The starting design is a 63-residue minibinder that lies against a Knr4/Smi1-like domain-containing protein from Neisseriaceae. Its second strand pairs with a target strand, while its helices and loops rest on the surface to either side.

Target sequence: MFYLWKNKLGFHLPDSYEEFLSCVKEEDGLDYYDDFGNGGYFYGYKNLLERNATYDVQKNAPDYFLIGQDGDLGFFIHKKGYDDAIYALDLGALGSAKMHHIADNMADLLTKILSNEDENWDLFDDED

Starting design: PSEEAKKILEEKVEKAKKEGDDDASVVVTRQGRIFLLSGPFPDYAMRLPFLLPSVVKEVIPVN

Modelled complex:
Amino acid sequence: MFYLWKNKLGFHLPDSYEEFLSCVKEEDGLDYYDDFGNGGYFYGYKNLLERNATYDVQKNAPDYFLIGQDGDLGFFIHKKGYDDAIYALDLGALGSAKMHHIADNMADLLTKILSNEDENWDLFDDED
Amino acid sequence: PSEEAKKILEEKVEKAKKEGDDDASVVVTRQGRIFLLSGPFPDYAMRLPFLLPSVVKEVIPVN
């Protein structure tokens, strides 16, 4: 199921993200919630196309692909990048603001989330 | 940590136990943070101590 879906996708997945995504057992993605009240969600492969369609990602950010979210903050991969980098942008700012590089790969992203280092992300560049 | 968030997390764990959710796992970090992971990723959750050894201390399946 996963590899059939992947073969129809039309672009290559970053290796670290593909490793994560290949562990899906057919349904929903990964939901996380911590003892500080922080939570988020990484979509399973069956929901990826629908979630990207819901936020109109192909129109608003055609070089990127939405893979998860933390509230209104979306997590993305670059479709034509040659690295495993993970990007973030407020879903309400799609098409009007630039993507922010927040992690070097999926493992780095998960490390930052689990270490509460997401407070150090430079997600807002509005002080010009 | 939040006392309200701890209560919510405990309620989520109890719900997963009550419903027999085989896809829920508790992650304990080396800093003492507690996460509940839910979804069809139990094999990935159990790999986290090996994938992220500097931050993940232990993963405990809820069921």

Backbone hydrogen bonds join binder Ile34, Leu36 and Ser38 to target Asp35, Tyr33 and Asp31, respectively. All structures here, and all judgments of whether a change strengthens, weakens or maintains binding, are computed rather than measured. Each design changes binder residues in the best design so far.

The first design has asparagine in place of Arg33 and threonine in place of Asp43. Arg33, on the pairing strand, forms salt bridges with target Asp34 and Asp35 and touches Phe36 and Asn116; Asp43, in the second helix, grazes target Lys25. Predicted affinity is far lower. No reliable pose emerges, so the lost charge pairing is only a plausible cause.

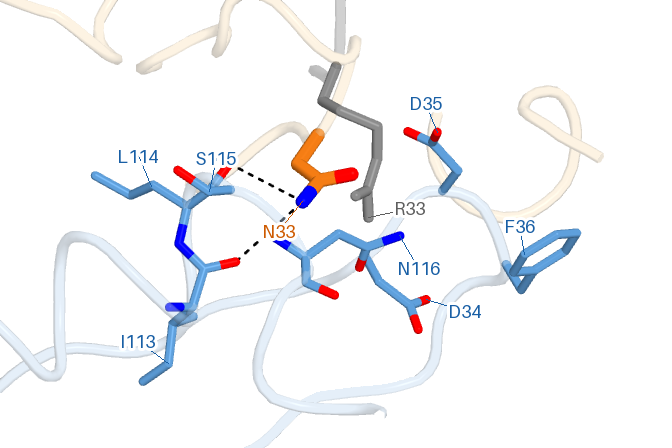
Asparagine (orange) in place of Arg33 (gray), with target residues including Asp34, Asp35 and Phe36 in blue. Here and below, any dashes link polar atoms that lie close in one sampled model; the text follows the consensus of the predictions, so the two can differ.

Next come tryptophan in place of the salt-bridging Arg33 and glutamate in place of Pro40, a loop residue that hydrogen-bonds to the backbone of target Lys25 and lies along Glu27 to Gly29. The pair is predicted to impair binding. Tryptophan touches only target Asn116, and glutamate sits near target Glu26 and Asp28. Lost attraction and new repulsion may both contribute.

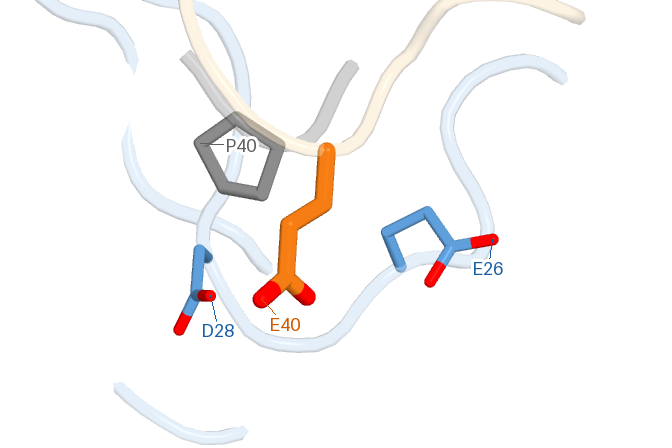
Glutamate in place of Pro40 near target Glu26 and Asp28, with the old binder overlaid on the new pose.

Phenylalanine in place of Val55 enlarges a loop residue nestled against target Thr111, Leu114 and Ser115. The change is predicted to be neutral and is not kept. The ring retains Thr111 and Ser115 but misses Leu114, and binder Leu52 leaves target Ala107 and Leu110, so extra bulk seems to buy nothing.

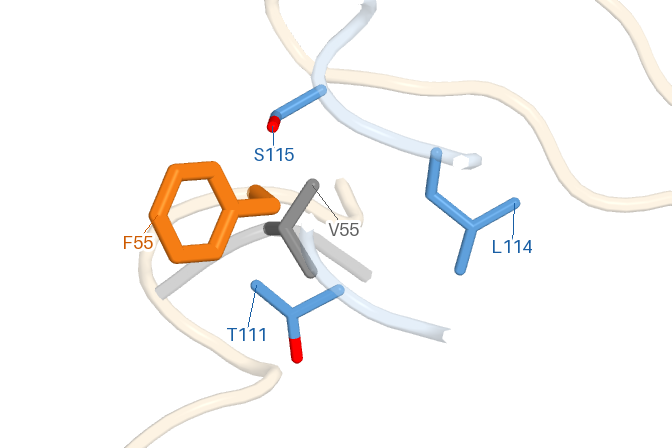
Phenylalanine in place of Val55, beside target Thr111, Leu114 and Ser115.

The following design puts serine in place of Asp21, a loop residue without a steady partner, and arginine in place of Ser38, which pairs with target Asp31. Predicted affinity is higher, and both changes carry forward. Arg38 keeps the backbone bond, and binder Pro40 gains target Val24. These contacts explain little, though a more positive binder may suit this acidic target.

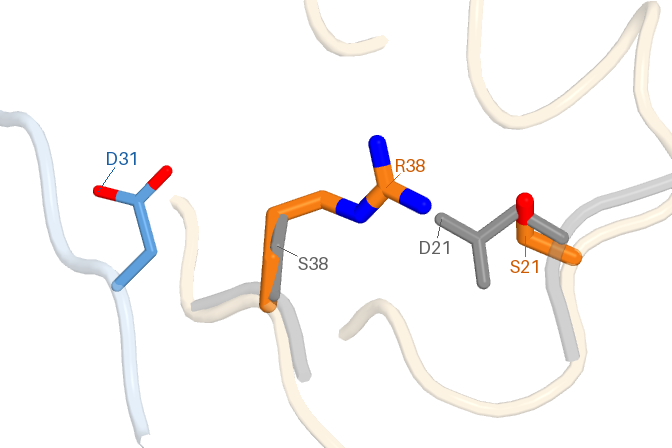
Arginine in place of Ser38 and serine in place of Asp21, with target Asp31.

Leucine in place of Met46, in the second helix, comes with glutamate in place of Lys57, in the third strand. Neither original residue steadily touches the target. The combination is predicted to be strongly deleterious. Neither replacement makes steady contact either, but binder Ser2 loses its backbone bond to target Asp35. Altered folding or added negative charge could be responsible; the contacts leave it open.

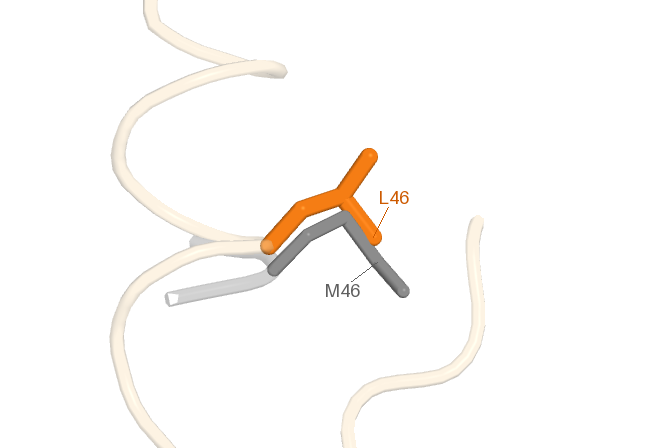
Leucine in place of Met46, with no target residue near enough to show.

Another design has serine in place of both Ala5 and Ile34. Ala5, in the first helix, rests against target Asp35 and Phe36, and Ile34 also leans on Asp35. Predicted affinity falls sharply. Ser34 keeps the strand pairing but loses the packing, and Ser5 only brushes its partners. Nonpolar contact here probably adds something that backbone bonds cannot supply.

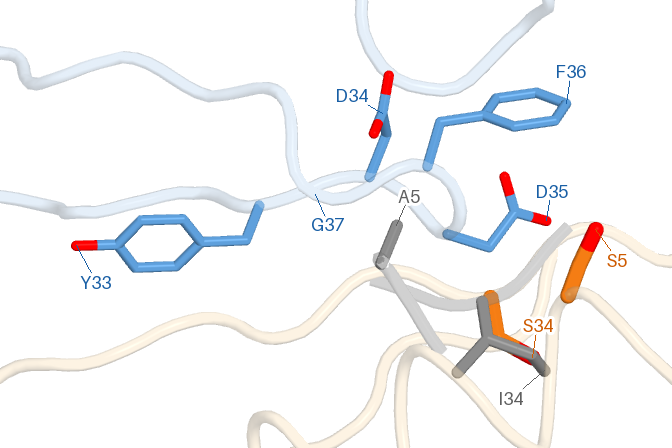
Serine in place of Ile34 and Ala5, beside target Tyr33 through Gly37.

In the second helix, arginine goes in place of Pro42, which now lacks steady contact, and phenylalanine in place of Arg47, which forms a salt bridge with target Glu19. This is predicted to be damaging. Neither new side chain holds on to the target, making the lost bridge a likely, though unisolated, cause.

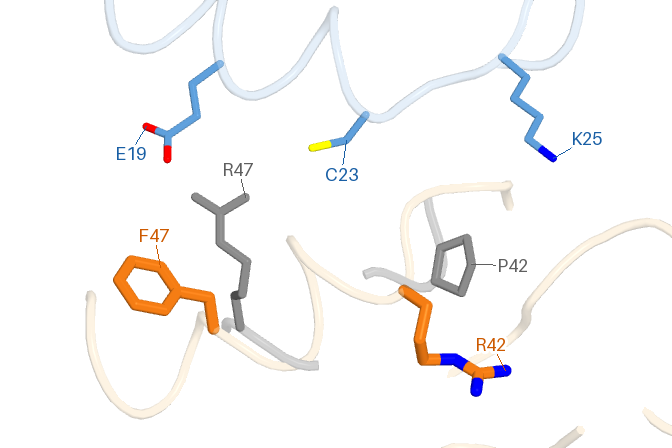
Phenylalanine in place of Arg47 and arginine in place of Pro42, with target Glu19, Cys23 and Lys25.

Serine in place of Ala5 then appears alone, at the contact with target Asp35 and Phe36. Predicted affinity is lower. The serine hydrogen-bonds to the Asp35 backbone, but binder Ser2 loses its own bond there, perhaps a poor exchange. The drop is smaller than with both serines, suggesting that replacing Ile34 does additional harm.

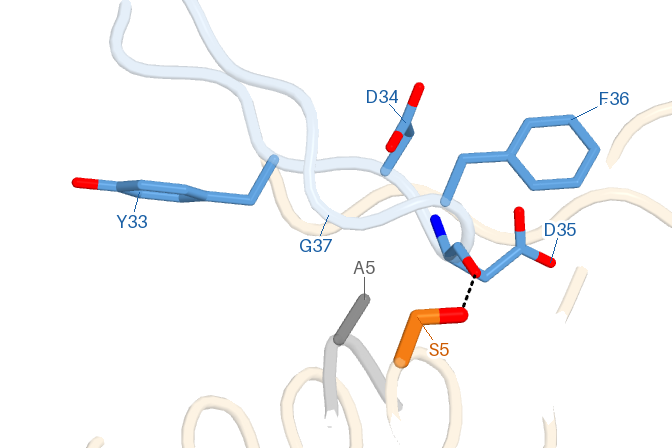
Serine in place of Ala5, beside target Tyr33 through Gly37.

Glutamate in place of Ala5, again beside target Asp35 and Phe36, is paired with valine in place of Pro40, which now touches target Val24 and Asp28. Together they are predicted to impair binding. Valine meets target Leu30 and binder Arg38 bridges to target Asp31, but Glu5 finds no steady partner, and binder Pro1, Ser2 and Ile8 lose contacts. An acid near Asp35 may push the first helix away.

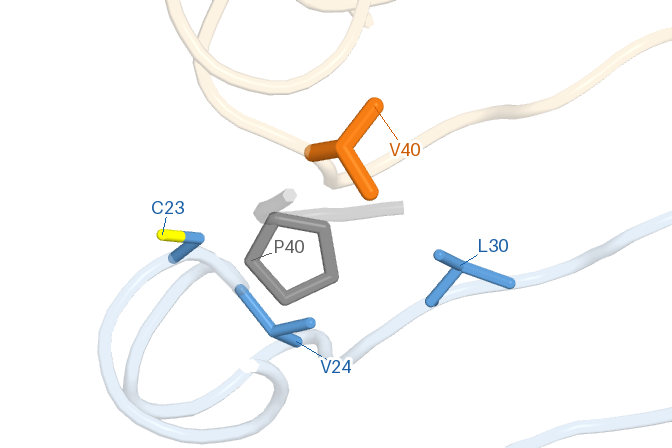
Valine in place of Pro40 near target Cys23, Val24 and Leu30, with the old binder overlaid on the new pose.

Asparagine in place of Phe41 removes a loop ring that contacts target Phe20, Cys23 and Leu30. The change is predicted to be beneficial and joins the best design so far. Asn41 hydrogen-bonds to the Cys23 backbone through both its backbone and its side chain. Binder Gly39 bonds to target Lys25 and binder Arg38 bridges to target Asp31, although the Ser2 bond disappears. A small polar residue apparently lets this loop settle against exposed target backbone.

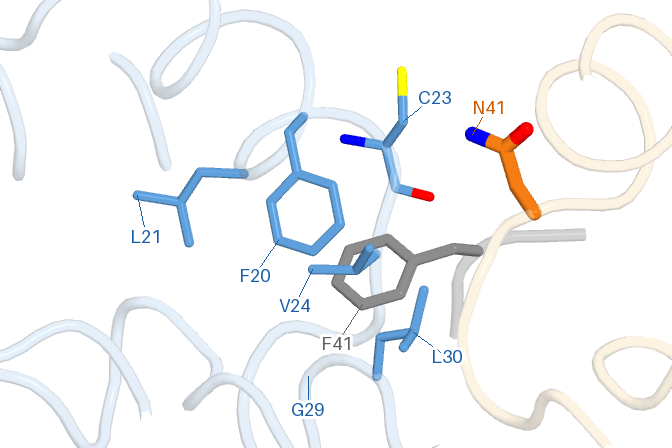
Asparagine in place of Phe41, with target residues including Phe20, Cys23 and Leu30.

On the pairing strand, isoleucine goes in place of Leu36, whose backbone bonds to target Tyr33. Predicted affinity is much lower. That bond survives, but binder Pro1 and Ala5 lose target Phe36. Branching closer to the backbone may disturb how the first helix sits on the strand.

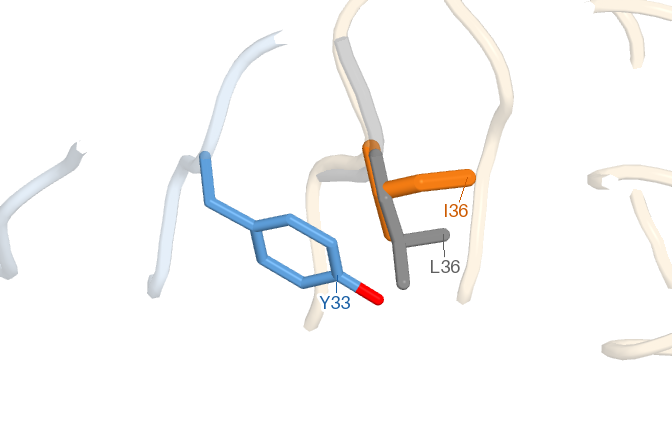
Isoleucine in place of Leu36, opposite target Tyr33.

Serine in place of Ala5, which now touches only target Phe36, returns with lysine in place of Arg47, the partner of target Glu19. The pair is predicted to be deleterious. Serine keeps Phe36, but lysine makes no steady contact. Positive charge alone may not replace the reach and broad hydrogen-bonding tip of arginine.

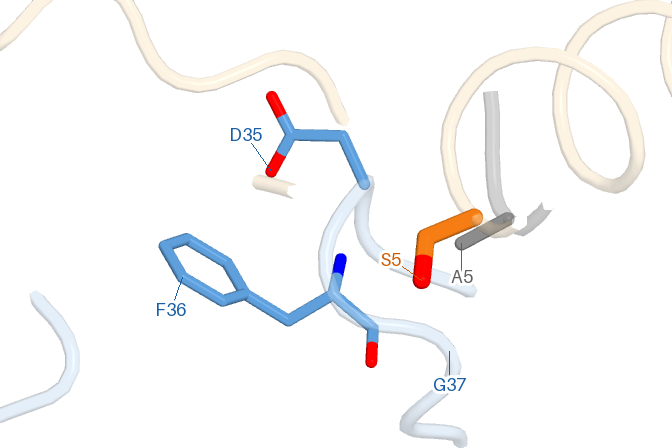
Serine in place of Ala5, near target Asp35, Phe36 and Gly37.

The next design combines serine in place of Ile34, which lies against target Asp35, with valine in place of Pro40, now against target Leu30. It is predicted to impair binding severely. Valine keeps Leu30, while serine trades packing for a side-chain hydrogen bond to Asp35, and binder Pro1, Ala5 and Ile8 lose contacts. This again suggests that the bulk of Ile34 supports the region.

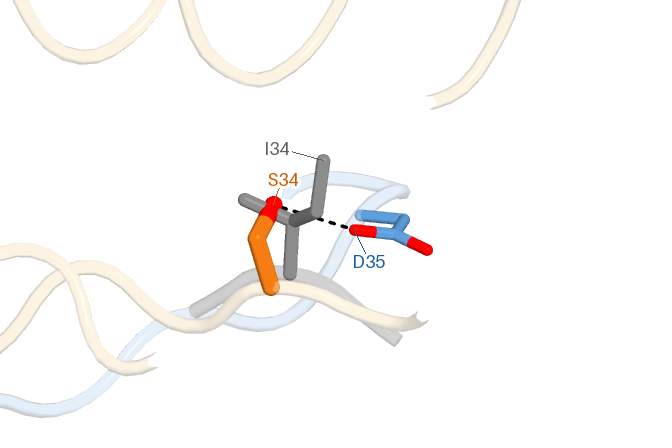
Serine in place of Ile34, beside target Asp35.

Within the first helix, serine in place of Ala5 accompanies glutamate in place of Ile8; the old residues touch target Phe36 and Tyr33, respectively. This is predicted to be advantageous, and both changes are kept. Ser5 retains Phe36 and hydrogen-bonds to the target's Asp35 backbone, while Glu8 has no steady contact. With the Ser2 bond already gone, serine may now cost less, but its effect cannot be separated from that of glutamate.

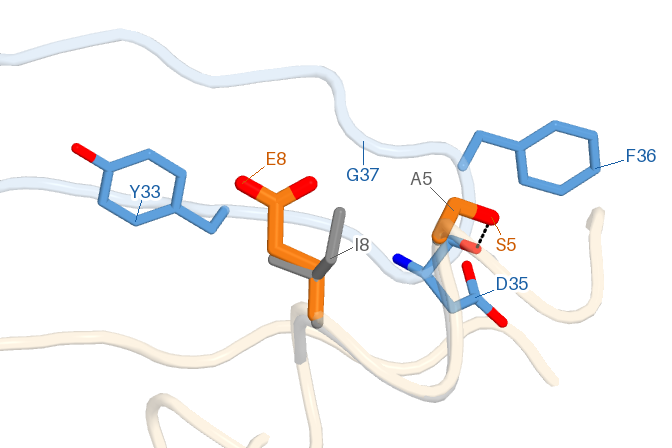
Serine in place of Ala5 and glutamate in place of Ile8, near target Tyr33, Asp35 and Phe36.

Serine in place of Leu9, a first-helix residue touching target Asp35, comes with asparagine in place of Val55, which meets target Thr111, Leu114 and Ser115. Predicted affinity drops steeply. The binder cannot be placed with confidence, possibly because two separate nonpolar contacts turn polar at once.

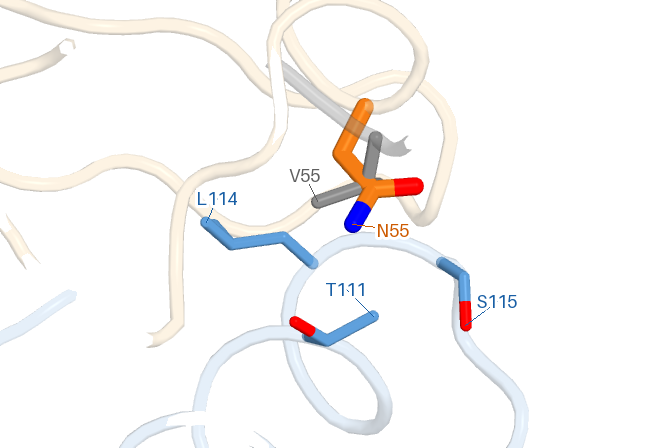
Asparagine in place of Val55, overlaid on the earlier pose beside target Thr111, Leu114 and Ser115.

Isoleucine in place of Leu9, at the same Asp35 contact, is combined with methionine in place of Leu52, a loop residue against target Ala107 and Leu110. The result is predicted to be highly damaging. Methionine shifts to target Leu110 and Thr111, Ile9 makes no steady contact, and binder Ser5 loses its hydrogen bond as Glu8 nears target Asp35. A displaced first helix is plausible, though either change could contribute.

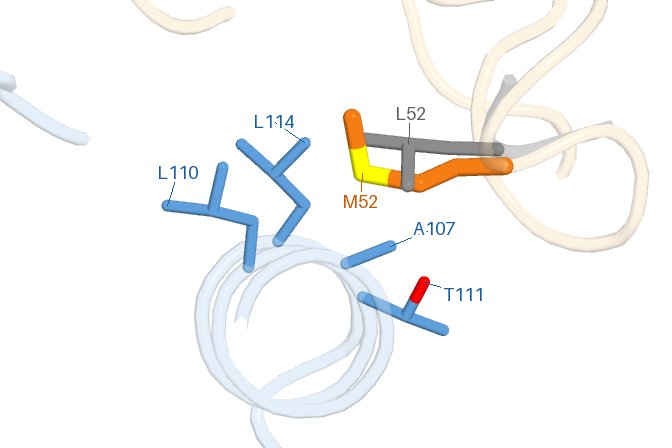
Methionine in place of Leu52, with target Ala107, Leu110, Thr111 and Leu114.

The best design overall carries Ser5, Glu8, Ser21, Arg38 and Asn41. Its predicted affinity is far higher than that of the starting design, and its interface is modelled with confidence.

Final design: PSEESKKELEEKVEKAKKEGSDDASVVVTRQGRIFLLRGPNPDYAMRLPFLLPSVVKEVIPVN

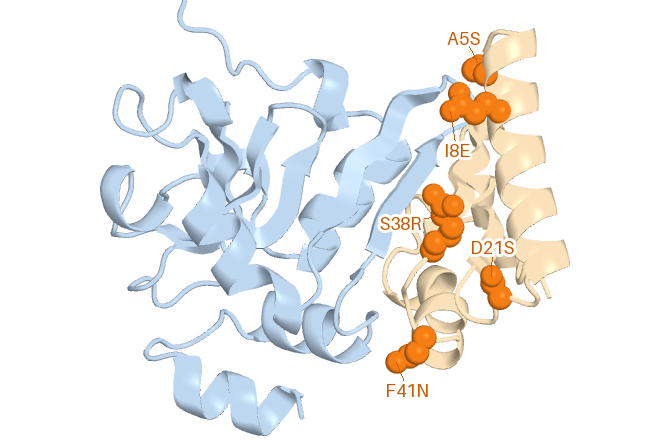
The final complex, with the target pale blue, the binder pale orange and the changed side chains as orange spheres.

The predictions favor a binder that pairs its backbone with the target strand through positions 34, 36 and 38, with isoleucine at 34 and leucine at 36. They favor arginines facing the target's acids: Arg33 at Asp34 and Asp35, Arg38 at Asp31, and Arg47 at Glu19. Nonpolar Phe35, Leu52 and Val55 cover the target helix from Ala107 to Ser115, while asparagine at 41 suits the backbone of target Cys23. Beside target Asp35 and Phe36, the preferred designs keep Leu9 and a small residue at 5, where serine succeeds only alongside Glu8 and Asn41.

The predictions disfavor isoleucine at 36 and serine at 34. With less certainty, because the changes come in pairs, they also argue against removing the bridging arginines, putting acids at 5 or 40, and making positions 9 and 55 polar.